User: The target is a Nocardia translation elongation factor EFTu-like domain-containing protein.

Target sequence: MTEVNFTVTDVFDIQTRDGLLVAGQLVSGEITAGDVLRNATTGKPVTVLGVEFHSSREPGRFTLIIDRRDHAHIQVGQHLEGPR

Starting binder: NNSLGGKVQKLTRRQSETLLEYVLKDAFGGKISEKFYKRLYTDKKFLKKFIKFAERYLREQGIPVEIDEELAREVFEEFYEFKFLNQ

Predicted structure:
Amino acid sequence: MTEVNFTVTDVFDIQTRDGLLVAGQLVSGEITAGDVLRNATTGKPVTVLGVEFHSSREPGRFTLIIDRRDHAHIQVGQHLEGPR
Amino acid sequence: NNSLGGKVQKLTRRQSETLLEYVLKDAFGGKISEKFYKRLYTDKKFLKKFIKFAERYLREQGIPVEIDEELAREVFEEFYEFKFLNQ
């Protein structure tokens, strides 16, 4: 099993929803709803509520729905790791 | 908004893919006909109308963006091919 490595390229805070839309590149591993990842720089938890698959030609592009309580744990350019 | 810095910006292709797919799923309840998807990239008037809707929809949610028409058309064509042709 390969450890998850996900590079964050965009964060969109959807004010009318209970989650963050976090787009990025899945470099390795697999992400499933319910996973708790960690910020590779700070170690802080990042809870995945859902996974959206892009209909795109760029392989490995995903959009995650992240728990809004973890908003401060994520910035563009950071890496998420796991599974926990 | 962390990705856009809080001001109106022209979307990249990657950002367009993410936000346009979000608008389709969120605004239309996740059920969108094949005909609707096809019109998004084959009918220029329909595309323009959808872009204006999407820009307003996102602005009302705190994400002020500018969506390039040709990029959007290419994105919707790829969505259609992925969902209905490349299976």

Model: All structures and binding outcomes here are predictions from modeled complexes, not measurements.

User: The starting binder is the template. Its S3 contacts target D10 and V11, Q61 grazes the target's D13–T16 stretch, and E78 hydrogen-bonds to target R57's backbone. Does the S3N/Q61R/E78D variant gain or lose affinity?

Model: Neither; predicted affinity is about the same, so the template stays. R61 forms a backbone hydrogen bond with target Q15 and touches T16, and D78 salt-bridges target R57. N3 loses its hold, which may offset those gains.

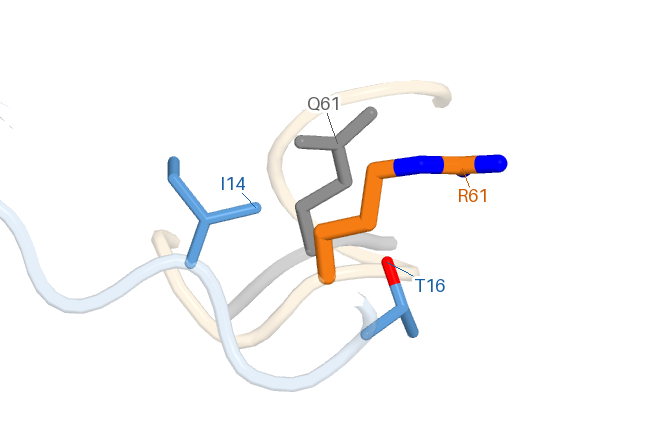
Q61R near target I14 and T16, with the old side chain gray, the new one orange and target residues blue. Each close-up shows one of several predicted models, with close polar atoms joined by dashes; a bond that most other predictions lack is treated as absent in the text.

User: Binder E21 rests against target H54, and F79 against target S55. Does E21N/F79W enhance binding?

Model: Yes, it enhances predicted binding and becomes the template. N21 still touches target H54, while W79 hydrogen-bonds to that residue's backbone. Tryptophan's ring NH, which phenylalanine lacks, may help, as may removing an acid near target E52.

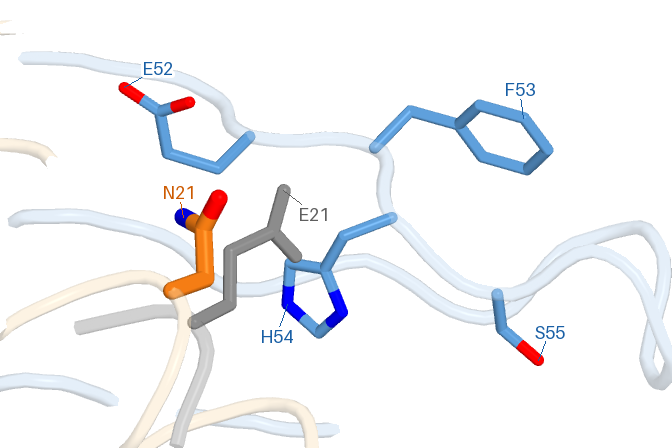
E21N beside target E52, F53, H54 and S55.

User: Binder Y22 lies against target I14 and L21, W79 bonds to target H54, and L85 has no stable partner. Does Y22F/W79F/L85E leave binding intact?

Model: Yes, modeled binding is essentially untouched, and the template stays. F22 keeps the same packing, suggesting the ring matters more than the hydroxyl. F79 loses the hydrogen bond, so that bond appears dispensable in this combination.

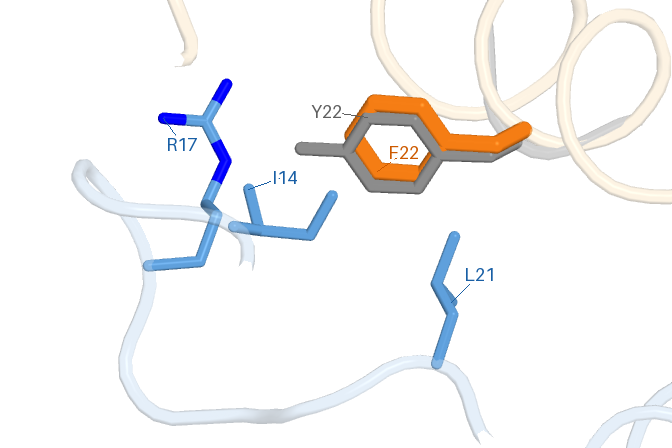
Y22F beside target I14, R17 and L21.

User: Binder T18 nestles among target F12, L21, A23 and T63, hydrogen-bonding to the last, while E74 grazes target R57. Does T18F/E74Y disrupt association?

Model: Yes, predicted association is severely disrupted. No reliable pose emerges. Phenylalanine may be too bulky for threonine's niche, though E74Y could contribute.

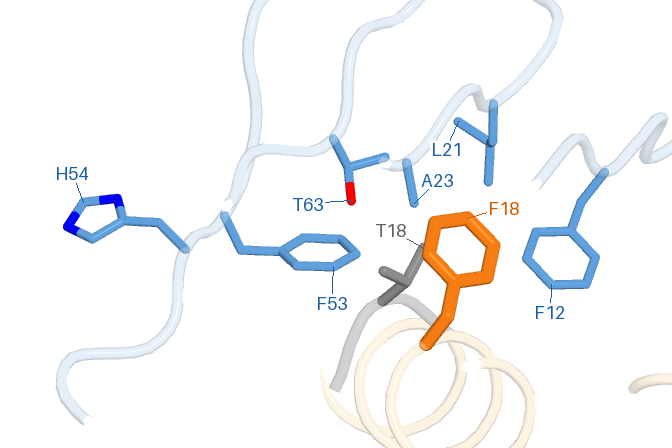
T18F among target F12, L21, A23, F53, H54 and T63.

User: Binder R13 touches the like-charged target R57, and K25 salt-bridges target E52. Is binding preserved, improved or reduced following R13D/K25R?

Model: Greatly reduced, the model predicts. R25 keeps the bridge, D13 has no lasting contact, and binder T18 loses its bond to target T63. These changes don't clearly explain so large a drop.

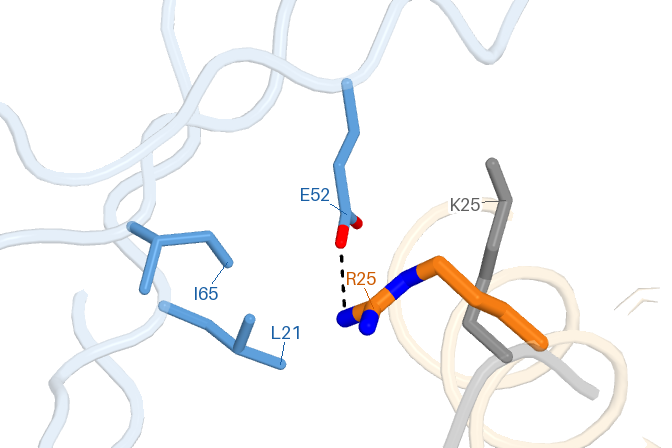
K25R near target L21, E52 and I65.

User: Binder R14 salt-bridges target E58 and touches target R61, while L19 leans on target F12. Briefly: R14P/L19H and binding?

Model: The pair sharply impairs predicted binding, leaving the binder's placement uncertain. Proline cannot form the bridge and probably distorts the first helix, while polar histidine may suit target F12 less than leucine does.

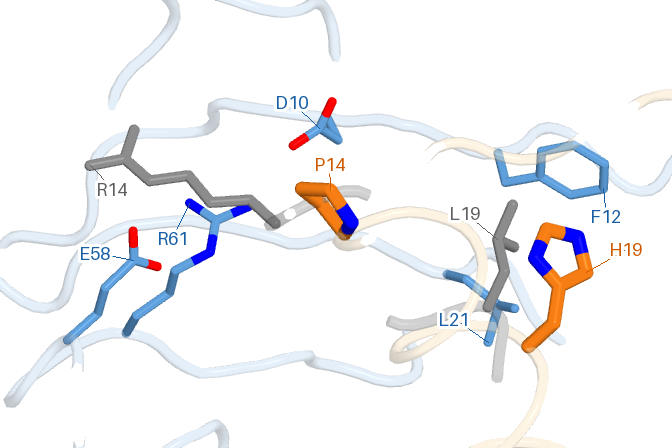
R14P and L19H with target D10, F12, L21, E58 and R61.

User: Binder E17 hydrogen-bonds to target S55, and Q61 shares a backbone bond with target Q15. Does E17T/Q61T gain or lose affinity?

Model: It loses predicted affinity. T61 keeps the backbone bond, but T17 touches target H54 instead of S55. Threonine may be too short to replace glutamate there, although neither mutation is isolated.

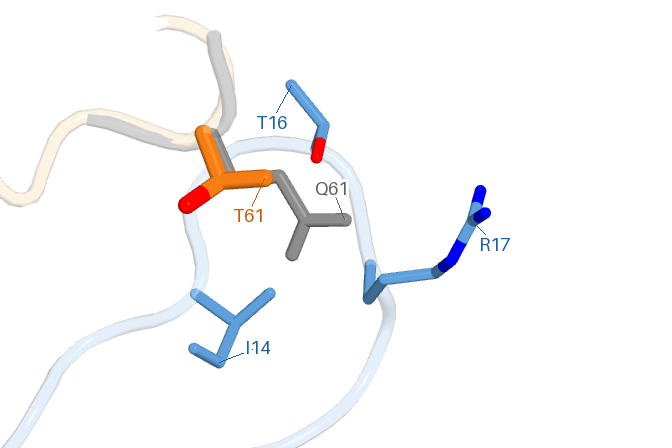
Q61T near target I14, T16 and R17.

User: Binder D26 salt-bridges target R17, and I63 contacts target F12. Does D26E/I63Y enhance binding?

Model: No, it reduces modeled binding. Y63 reaches both target F12 and I14, but E26 loses the bridge and sits near target D18. Trading attraction for repulsion plausibly outweighs the added packing.

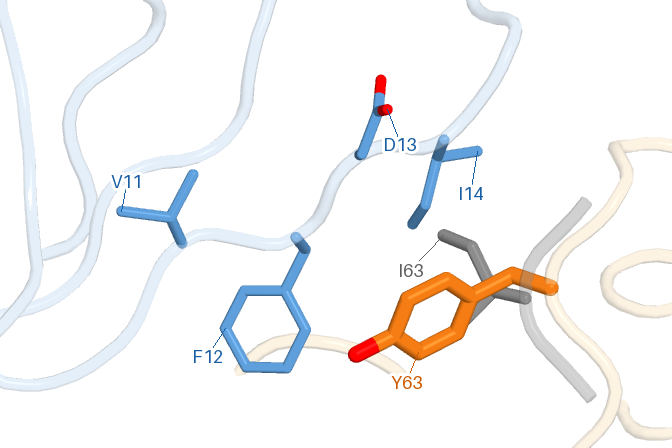
I63Y beside target V11, F12, D13 and I14.

User: Binder R14 pairs with target E58, Q15 hydrogen-bonds to target D10 and touches F12, and N21 meets target H54. Does R14N/Q15E/N21E leave binding intact?

Model: No, predicted binding is badly impaired, with no dependable pose. Removing a positive charge and adding acids probably suits this surface poorly, given target D10, E52 and E58.

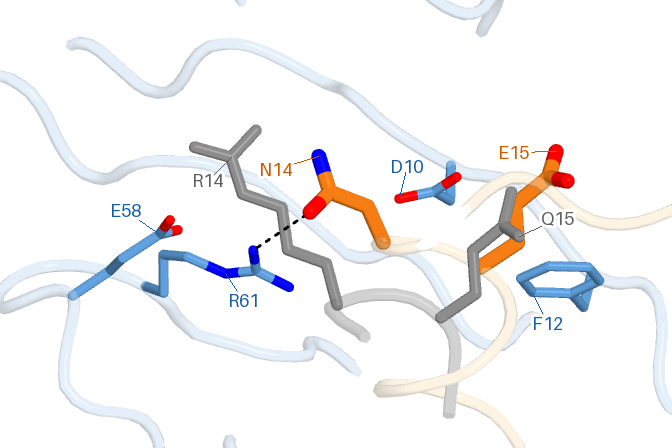
R14N and Q15E with target D10, F12, E58 and R61.

User: Binder R13 touches target R57, L19 meets target F12, and E60 skims target T16. Does R13Q/L19I/E60Q disrupt association?

Model: Yes, modeled association is strongly disrupted. Q13 only brushes target R57, while I19 and Q60 keep their predecessors' partners, so the contacts explain little. Isoleucine branches near the backbone and may fit the helix less well.

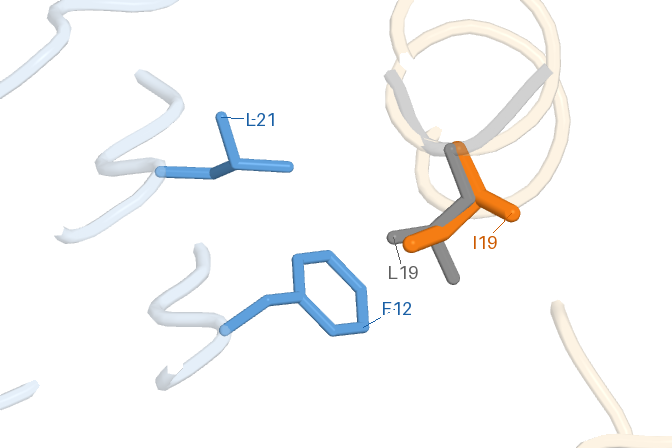
L19I beside target F12 and L21.

User: Binder Q61, in the third helix, bonds to target Q15's backbone, and loop residue I63 touches target F12. Is binding preserved, improved or reduced following Q61R/I63L?

Model: Improved in the prediction, making this the template. R61 keeps the backbone bond, and both new side chains contact target I14. Covering that hydrophobic residue may be the benefit, though Q61R brings no net gain alongside S3N and E78D.

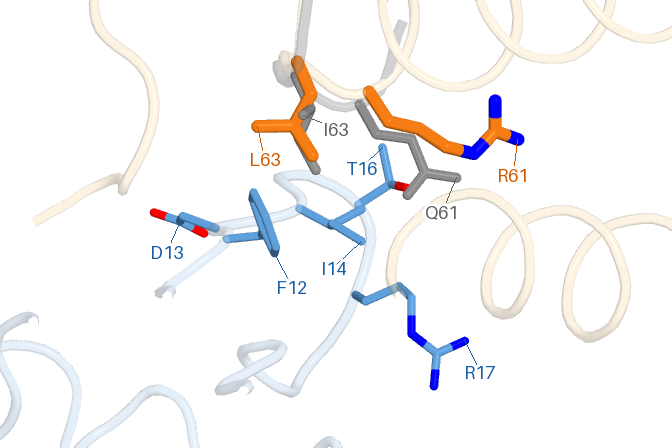
Q61R and I63L with target F12, D13, I14, T16 and R17.

User: Binder R14 bridges to target E58, and binder R61 contacts target I14 and Q15. Does R14Y/R61Y gain or lose affinity?

Model: It loses computed affinity. Y61 keeps those contacts and adds target T16. Y14 rests against target R61 but cannot form the salt bridge, which is the likelier cost.

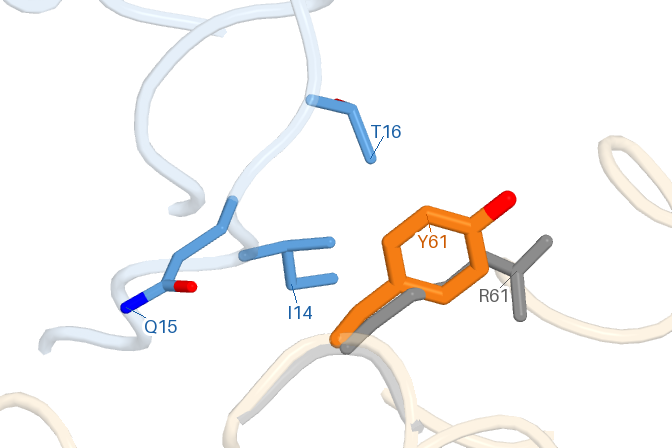
R61Y beside target I14, Q15 and T16.

User: Binder R13 touches target R57, Q15 bonds to target D10, and K25 pairs with target E52. Does R13K/Q15M/K25M enhance binding?

Model: No, it greatly reduces predicted binding. K13 and M25 make no stable contact, and M15 touches target D10 and F12 without hydrogen-bonding. Bonds to target T63 and H54 also vanish. Methionine apparently cannot replace the polar pairings.

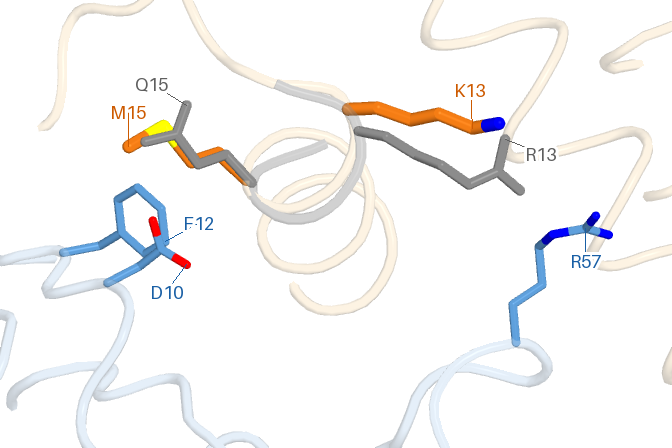
Q15M and R13K with target D10, F12 and R57.

User: Binder N1 grazes target V11 and H71, and F82 lies against target F53 and S56. Does N1Y/F82V leave binding intact?

Model: No, it impairs modeled binding. Y1 finds no steady partner, V82 shifts to target S55, and binder K25 loses its packing against target E52. Which mutation is responsible is unclear.

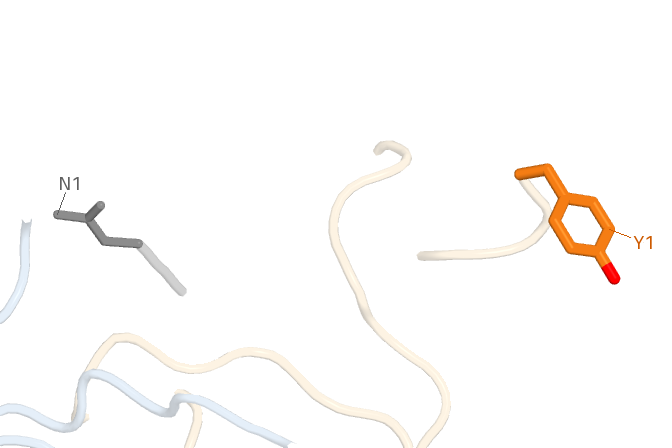
N1Y, with the old binder laid onto the new pose and no target residue close enough to draw.

User: Binder N21 touches target H54, while N1 only skims target V11 and H71. Does N1A/N21E disrupt association?

Model: Yes, predicted association is heavily disrupted. A1 has no lasting contact. E21 still touches target H54 but lies near E52, and the bonds from binder T18 and W79 disappear. Repulsion between the acids is a likely contributor.

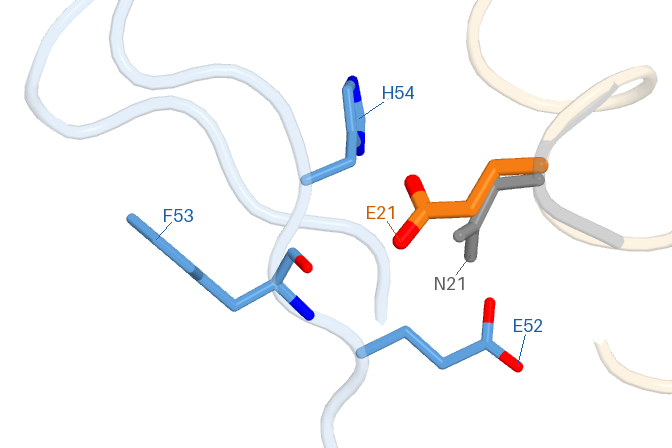
N21E beside target E52, F53 and H54.

User: Binder N2 brushes target V11, F12 and D13, and Y22 covers target I14 and L21. Is binding preserved, improved or reduced following N2R/Y22L?

Model: Reduced, by prediction. R2 holds nothing steadily, while L22 contacts target I14, R17 and L21. An aromatic ring may fit this patch better, though N2R could share the blame.

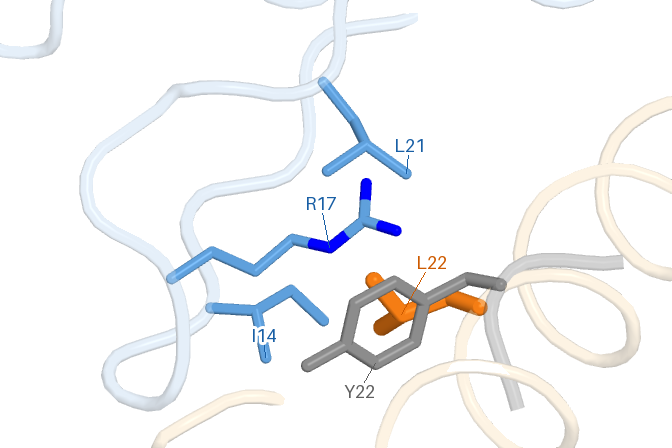
Y22L beside target I14, R17 and L21.

User: Binder Q9 has no stable partner, R13 touches target R57, and F82 meets target F53 and S56. Briefly: Q9M/R13K/F82A and binding?

Model: The variant improves predicted binding and becomes the template. M9 reaches from its loop to target F12, K13 disengages from target R57, and A82 merely grazes target S56. The added hydrophobic contact may help, but no mutation can be credited alone.

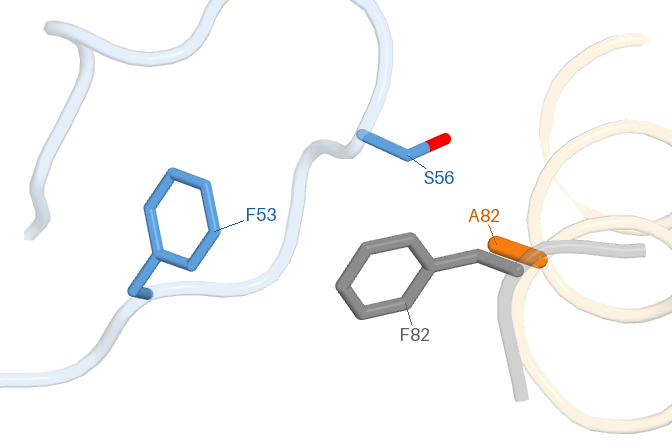
F82A near target F53 and S56.

User: Which design is best overall?

Model: The latest template, carrying Q9M, R13K, E21N, Q61R, I63L, F79W and F82A. It is predicted to bind far better than the start, with a confidently modeled interface.

Final sequence: NNSLGGKVMKLTKRQSETLLNYVLKDAFGGKISEKFYKRLYTDKKFLKKFIKFAERYLRERGLPVEIDEELAREVFEEWYEAKFLNQ

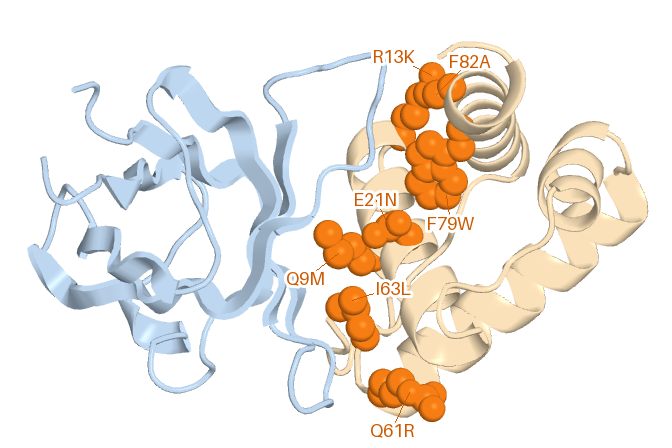
The final complex, with the target pale blue, the binder pale orange and side chains that differ from the start as orange spheres.

User: What does this target want from a binder?

Model: The predictions favor hydrophobic cover over target F12, I14 and L21, supplied by binder M9, L19, L58, L63 and an aromatic residue at 22, with small, polar T18 fitting beside target T63.

Around that core, they favor positive binder R14 and K25 opposite target E58 and E52, and neutral amides at binder 15 and 21 beside target D10 and H54. Binder E17 hydrogen-bonds to target S55, while binder R61 and W79 bond to the target's backbone.

Since the mutations come in groups, the cautions are inferences: avoid bulk at binder 18, proline in the first helix, acids at 15 or 21, and giving up salt bridges for extra packing.